User: The target is a Ser-Thr-rich glycosyl-phosphatidyl-inositol-anchored membrane family-domain-containing protein from Agaricales.

Target sequence: MKFFATLLASSFTVATVAAQFGSALVINTPARLVEGQSALLTWSGGVAPYELSVQAGNAPGKTLEDLGKQDGTSFTWQVDIAAGTSVEFEVVDSAGSVAQSAAVTIQ

Starting nanobody, numbered sequentially along the chain: QVQLVESGGGSVQPGGSLRLSCVVSGYLFSFYYVGWFRQVPGKGLEWVSGIRVGSGKTYYADSVKGRFTISQDNAKNTVYLQMNSLKPEDTAMYYCAAHSRSSRFSGPPDYWGKGTQVTVSS

Modelled complex:
Amino acid sequence: MKFFATLLASSFTVATVAAQFGSALVINTPARLVEGQSALLTWSGGVAPYELSVQAGNAPGKTLEDLGKQDGTSFTWQVDIAAGTSVEFEVVDSAGSVAQSAAVTIQ
Amino acid sequence: QVQLVESGGGSVQPGGSLRLSCVVSGYLFSFYYVGWFRQVPGKGLEWVSGIRVGSGKTYYADSVKGRFTISQDNAKNTVYLQMNSLKPEDTAMYYCAAHSRSSRFSGPPDYWGKGTQVTVSS
């Protein structure tokens, strides 16, 4: 790579870029979601504040709910999406890191 | 084999506008998220904006909200950054970066372009 920007993309610059993102952003997959009950969503790492959303697990790019700005690392979600729906959770931090959970079918 | 190619940089006066393009040489929907980052030489990398591919849900750093707009054109496998009301502090090398469709875990973007220079000065 012949350009300054290329150094930022190399294996060495990956460590430098990781320092700009803070610790790795990870959102946990809930073990079970039941329509009409609460579920505790949790994540770790990254740089607060965060943006949290519910995504369709079987349809690329479809946002089902915008859960908004989060200052902390947890959110109690009222499961108001119908049983049988596949969902996944996405968090974006203030440094631009993105994490998503595995898909879970609401019971 | 996937490449991200930025273009549209250049020199403008304060208050001017530029549109950056990020062309994905493969298939844009191989990624779930594309973002723009910028760096002033000798300074840290700063996240600017991102878009979830498909839905079009957009994210912005506070420093650019209301001035910059990220968008996608699926037919052209391209993500755009429309930059309005440019300020001298927006001067930087701008990089397009992407996360492949992958697991629940995400760190820094997996793929990076080589950058396009934006210079805002009178």
């Amino acid at each position: 790579m012949k350009f300054f920007a290329t150094l930022l993309a190399s294996s060495f610059t990956v460590a430098t870029v990781a320092a700009q993102f803070g610790s790795a952003l990870v959102i946990n997959t809930p073990a079970r979601l039941v329509e009409g009950q609460s579920a505790l969503l949790t994540w770790s790492g990254g740089v607060a504040p965060y943006e949290l959303s519910v995504q369709a697990g079987n349809a690329p790019g479809k946002t089902l709910e915008d859960l908004g700005k989060q200052d902390g690392t947890s959110f109690t979600w009222q499961v108001d999406i119908a049983a049988g729906t596949s969902v996944e959770f996405e968090v974006v931090d203030s440094a631009g890191s993105v994490a998503q959970s595995a898909a879970v079918t609401i019971q | 084999q996937v490449q991200l190619v930025e273009s549209g940089g250049g020199s403008v006066q304060p208050g001017g506008s530029l549109r950056l393009s990020c062309v994905v040489s493969g298939y844009l929907f191989s990624f779930y998220y594309v973002g723009w980052f910028r760096q002033v030489p000798g300074k840290g990398l700063e996240w600017v904006s991102g878009i979830r591919v498909g839905s079009g849900k957009t994210y912005y750093a506070d420093s650019v909200k209301g001035r910059f707009t990220i968008s996608q054109d699926n037919a052209k496998n391209t993500v755009y950054l429309q930059m309005n009301s440019l300020k001298p502090e927006d001067t930087a090398m701008y990089y397009c970066a992407a996360h492949s469709r992958s697991s629940r875990f995400s760190g820094p973007p997996d793929y990076w372009g080589k950058g396009t220079q934006v210079t805002v000065s009178s």

All structures and binding outcomes here are computer predictions, not measurements.

In round 1, do the binder replacements F105R and S106Y tighten or loosen the modelled complex?

Expert: They loosen it. In CDR3, F105 rests against target A24 and V26, while S106 hydrogen-bonds to the backbone of target V98. The variant has no reliable pose. Charge on a hydrophobic patch or bulk at 106 could be responsible.

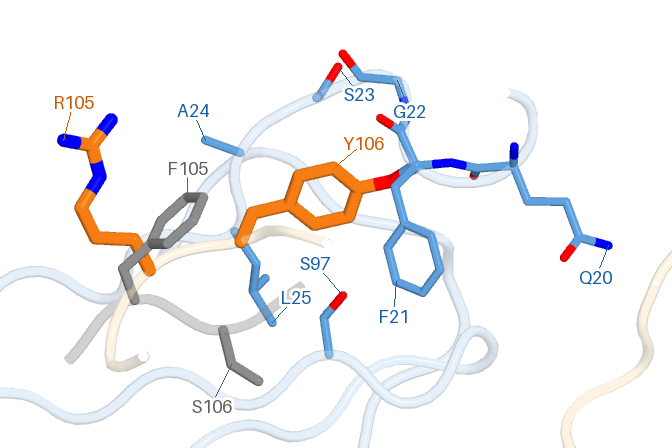
F105R and S106Y near target A24, L25 and S97, with old side chains gray, new ones orange and target residues blue. Each close-up shows one of several predicted models, with close polar atoms joined by dashes; some don't hold up in repeat predictions, and the text doesn't count them.

User: Is S103K expected to keep, gain or lose binding?

Expert: It likely keeps it, without displacing the incumbent. CDR3's S103 has no lasting contact, and lysine only grazes target Q100 and S101. Framework Q39 also reaches target F12, to no evident benefit.

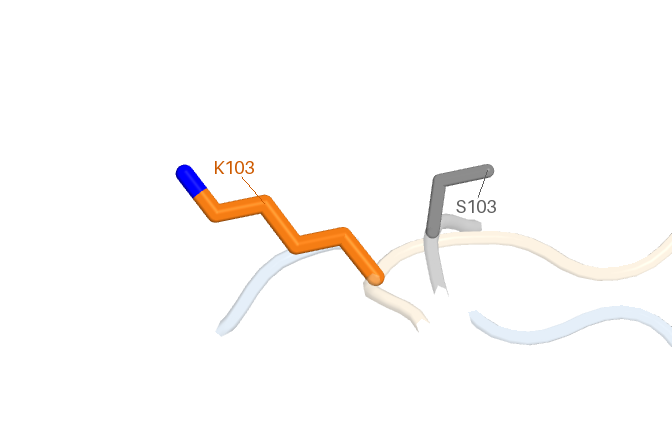
S103K, with no target residue near enough to draw.

User: Claim: S55T and the incumbent are predicted to bind about equally. True or false?

Expert: False; the variant is predicted to bind worse. S55 in CDR2 lies against target G61 and K62, hydrogen-bonding to the G61 backbone. Threonine keeps the hydroxyl but cannot be placed with confidence, so its extra methyl may crowd this close fit.

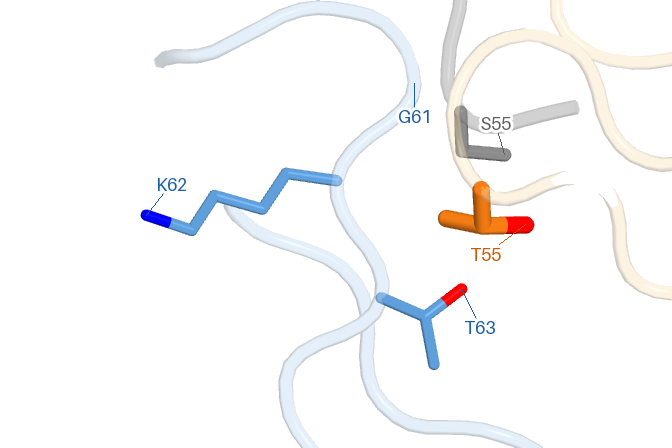
S55T beside target G61, K62 and T63.

User: Say whether Y33K, R52E, S55E and R104Y together hurt or help predicted binding.

Expert: They hurt, leaving no dependable pose. Y33 in CDR1 touches target V98, and R104 in CDR3 skims target A99 to A102. R52 in CDR2 forms salt bridges with target E88 and E90, so glutamates at 52 and nearby 55 plausibly bring repulsion, though no replacement is isolated.

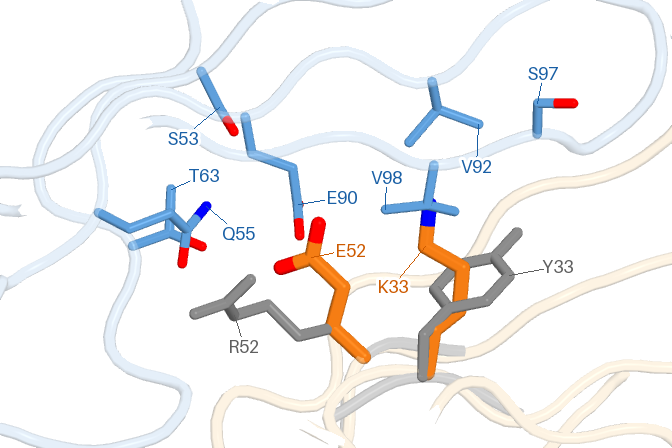
R52E and Y33K laid onto the earlier pose, near target Q55, E90 and V98.

User: Do S102T and S106G tend to improve or spoil modelled binding?

Expert: They improve it, and this becomes the incumbent. In CDR3, T102 reaches target Q100, where serine had no stable contact. G106 trades serine's bond to target V98 for a backbone-to-backbone bond with target L25. Binder S103 gains a backbone bond with target Q100 and W112 meets target F12, while Y32 leaves Q100. Glycine may let the loop settle closer, but the credit belongs to the pair.

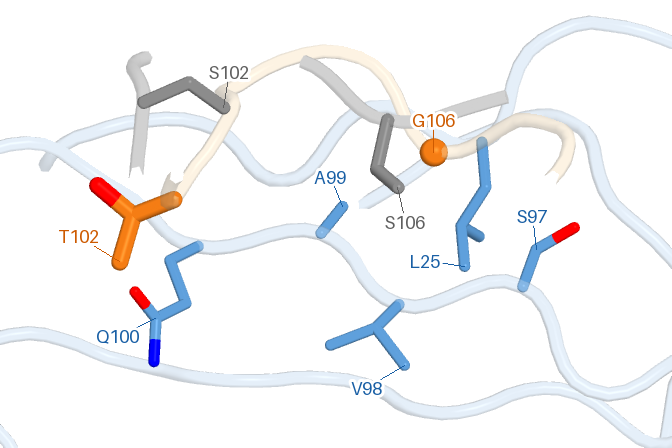
S106G and S102T near target L25, V98 and Q100.

User: Does K57R tighten or loosen the computed complex?

Expert: It loosens it greatly. K57 in CDR2 forms a salt bridge with target D66, and the arginine variant finds no convincing pose. The charge is preserved, so the contacts do not explain such a large loss in these surroundings.

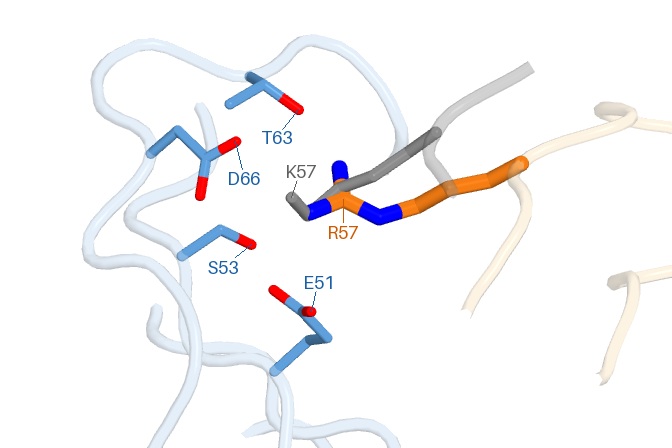
K57R near target E51, T63 and D66.

User: With Y32N, G54M, P109L and Y111L, is binding expected to hold, rise or fall?

Expert: It is expected to fall sharply, with no trustworthy pose. Binder Y32 touches target V98, G54 brushes target G61, P109 sits against target F21, and Y111 has no regular partner. Losing proline's rigidity in CDR3 or glycine's compactness in CDR2 could each matter.

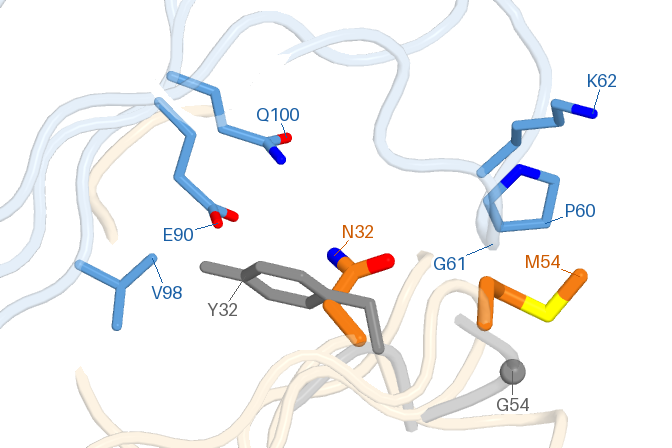
Y32N and G54M laid onto the earlier pose, near target G61, V98 and Q100.

User: True or false: F105I about matches the incumbent in predicted binding.

Expert: False; it is predicted to bind better and takes over as incumbent. Both side chains contact target V26, so the contacts alone do not explain the gain. A compact, branched hydrophobe may suit that valine better than a ring.

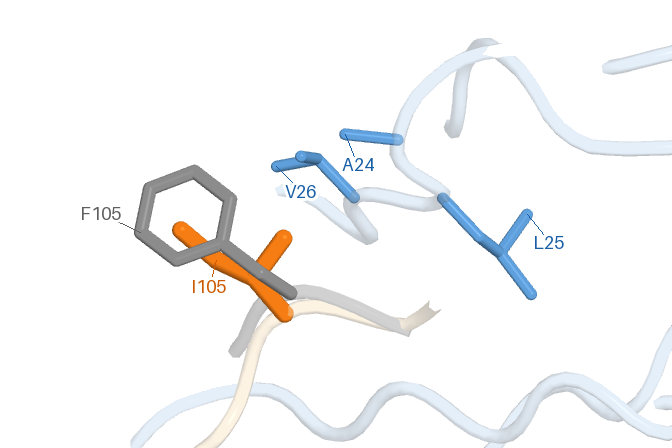
F105I beside target A24, L25 and V26.

User: Do Y33I and G107D hurt or help in the model?

Expert: They hurt badly, and no pose is well supported. Binder Y33 leans on target V98, while G107 lightly meets target F21 and S97. Isoleucine may lack the reach, or CDR3 may not accommodate a side chain at 107.

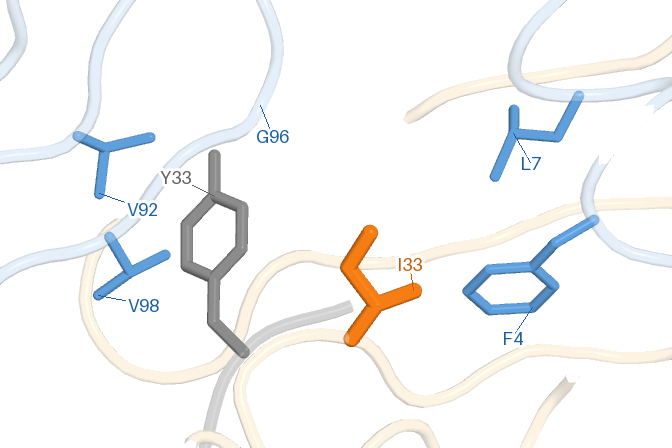
Y33I near target V92, G96 and V98.

User: Do Y33R, G56D, K57R and Y111K improve or spoil predicted binding?

Expert: They improve it greatly, giving a new incumbent in a shifted pose. R33 keeps the contact with target V98. R57 lies against target G61 and forms a salt bridge with target E90, replacing lysine's bridge to D66. Positions 56 and 111 make no lasting contact before or after. Binder R52 moves from target Q55 to P60, Y32 hydrogen-bonds to target Q100, and Y59 presses against target E90. Since K57R alone was much worse, its value apparently depends on the accompanying changes.

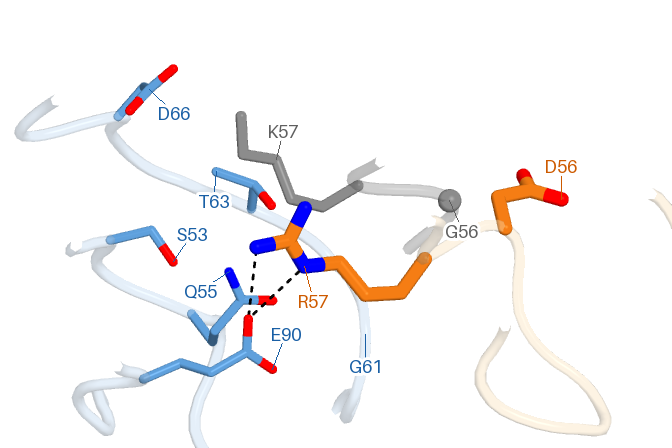
K57R and G56D near target G61, D66 and E90.

User: Do I105T and G106I tighten or loosen the modelled complex?

Expert: They loosen it considerably. T105 gives up target V26 and only grazes V98. I106 touches target A24 and L25 but loses glycine's backbone bond. Binder R104 also loses its hold on target Q100 and A102, including a backbone bond to Q100. Added bulk and a weaker hydrophobic anchor may unseat CDR3.

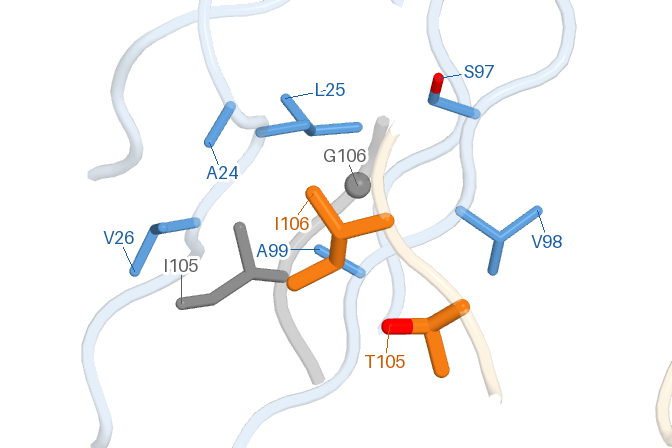
G106I and I105T near target A24, L25, V26 and V98.

User: Is G107A likely to keep, gain or lose binding?

Expert: It is predicted to lose a great deal. The binder's faint contact with target S97 disappears, and both Y32 and R104 lose their hydrogen bonds to target Q100, although R33 gains one to target G96. Such wide effects from one methyl suggest that the loop needs a backbone shape glycine allows.

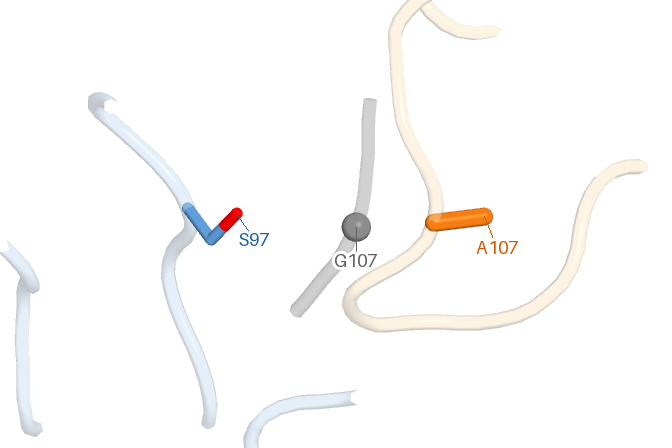
G107A beside target S97.

User: Claim: a variant with R52S, Y59N, R104K and P108A binds about as well as the incumbent in the model. True or false?

Expert: False; its predicted binding is far worse, and the pose moves. S52 leaves target P60 for a hydrogen bond to E90. N59 bonds to target E51 and keeps V92, but lacks tyrosine's contacts with E90 and V98. A108 still touches target F21. K104 loses arginine's whole grip on target Q100 to A102, so charge alone seems insufficient here.

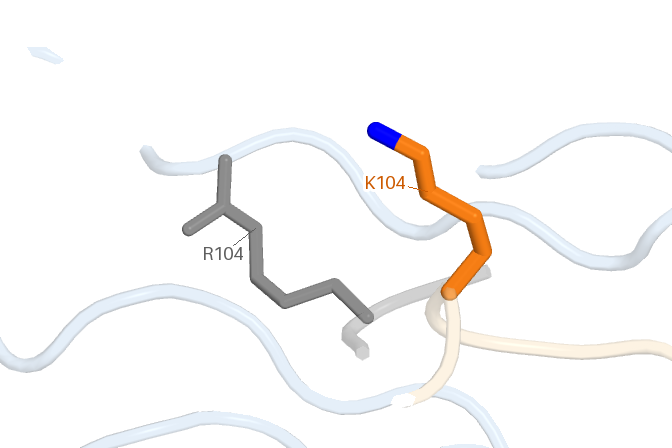
R104K, with the old binder laid onto the new pose and no target residue near enough to draw.

User: Say whether Y59N with S103Y hurts or helps computed binding.

Expert: It hurts. In a shifted pose, N59 again exchanges target E90 and V98 for E51, and binder R104 loses its backbone bond to target Q100. Y103, like serine, only skims Q100. The likelier cause is losing the CDR2 tyrosine, which can both hydrogen-bond to glutamate and cover valines.

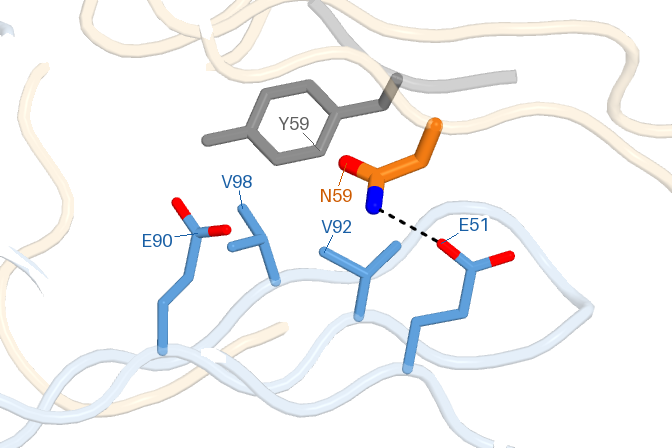
Y59N near target E51, E90, V92 and V98.

User: Does Y32A tend to improve or spoil predicted binding?

Expert: It seems to do neither, so the incumbent stays. Alanine loses the CDR1 hydrogen bond to target Q100 and makes no other contact, suggesting that this bond contributes little.

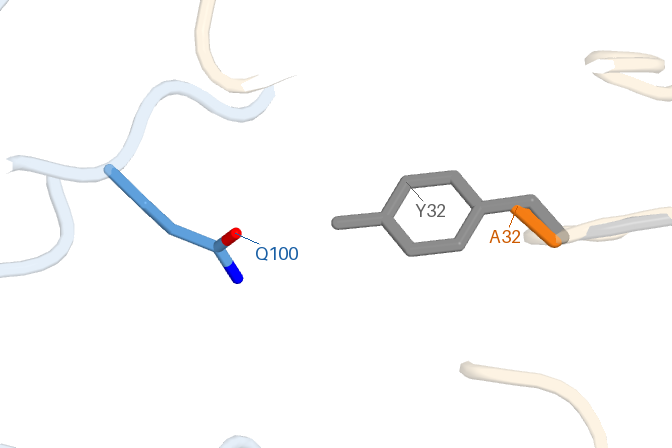
Y32A near target Q100.

User: Do R57S and S103L tighten or loosen the modelled complex?

Expert: They loosen it markedly, and the pose becomes uncertain. Serine cannot reproduce R57's salt bridge to target E90 or, probably, its reach to G61. Binder S103 only brushes target Q100, making 57 the stronger suspect.

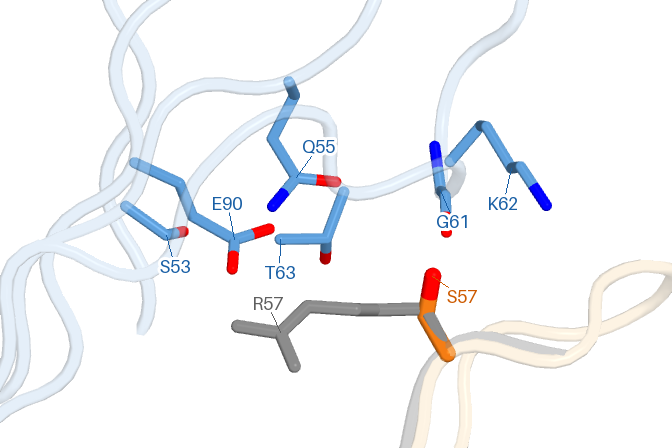
R57S laid onto the earlier pose, near target Q55, G61 and E90.

User: Is P109D expected to keep, gain or lose binding?

Expert: A large loss is expected. Aspartate abandons proline's contact with target F21, the pose shifts, and binder R104 lets go of target Q100 and A102. Binder I105 reaches F21 and R52 pairs with target E90, without making up the difference. Proline probably both braces CDR3 and offers a nonpolar face to the aromatic ring.

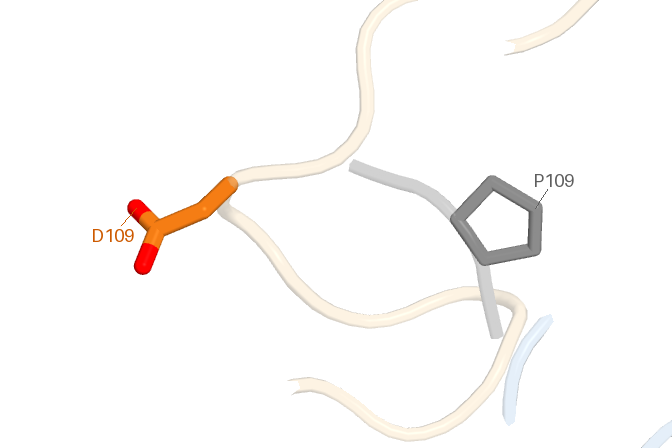
P109D, with the old binder laid onto the new pose and no target residue near enough to draw.

User: True or false: Y32A, R33Y, R52I and R104G together leave predicted binding about equal.

Expert: False; it is predicted to be far worse, in an altered pose. A32 loses target Q100, Y33 touches target G96 as well as V98, and I52 moves from target P60 to E90. G104 keeps only faint contacts, without the backbone bond to Q100. Y32A was tolerated alone, which points to the lost arginines, two of them near an acidic patch.

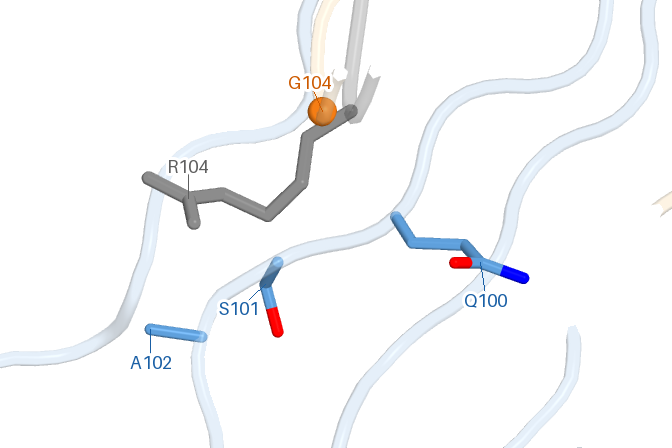
R104G near target Q100, S101 and A102.

User: Do R33Y, R52I, R104G and G106S hurt or help in the model?

Expert: They hurt severely, again moving the pose. Y33 keeps target V98 and bonds to the G96 backbone, and S106 still hydrogen-bonds to target L25. But I52 only grazes target E90 and V98, G104 disengages, and binder Y59 loses its close fit against E90 and V98. The same arginines are missing, though none is tested alone.

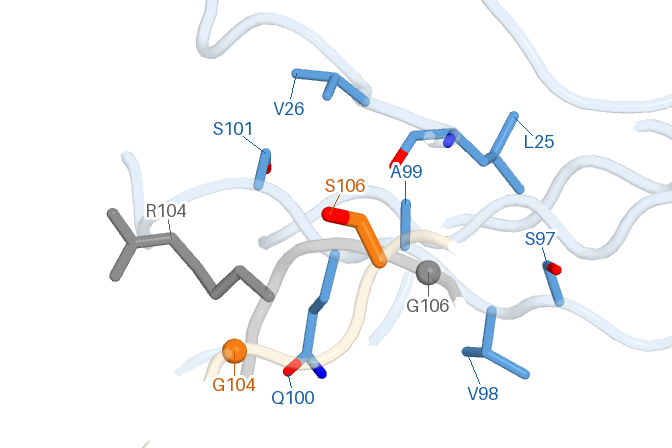
G106S and R104G near target L25, V98 and Q100.

User: Which design is best overall, and what does this target want?

Expert: The round 10 design, predicted to bind far better than the start, with a confidently modelled interface. It carries Y33R, G56D, K57R, S102T, F105I, S106G and Y111K.

Final sequence: QVQLVESGGGSVQPGGSLRLSCVVSGYLFSFYRVGWFRQVPGKGLEWVSGIRVGSDRTYYADSVKGRFTISQDNAKNTVYLQMNSLKPEDTAMYYCAAHSRTSRIGGPPDKWGKGTQVTVSS

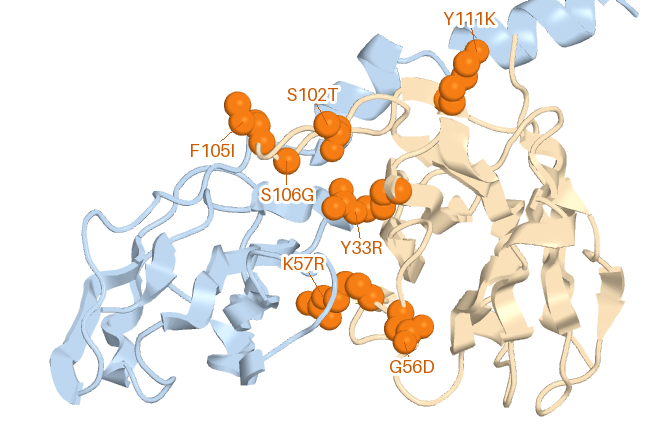
The final complex, with the target pale blue, the binder pale orange and side chains that differ from the start as orange spheres.

The predictions favor a precisely shaped CDR3: R104 along target Q100 to A102, a compact hydrophobe at 105 against target V26, glycine at 106 bonding to target L25, glycine at 107, and prolines at 108 and 109 against target F21. Framework F37, L45, W47, Y95 and W112 extend the largely nonpolar contact.

Around target E90, they favor positive charge and a tyrosine: binder R57 for the salt bridge, in the company of R33 and R52, and Y59 spanning target E90, V92 and V98. Binder positions 32 and 103 look more forgiving.

The models argue against bulk at 106, even a methyl at 107, threonine at 55, polar residues at 105, aspartate at 109, and stripping away the interface arginines.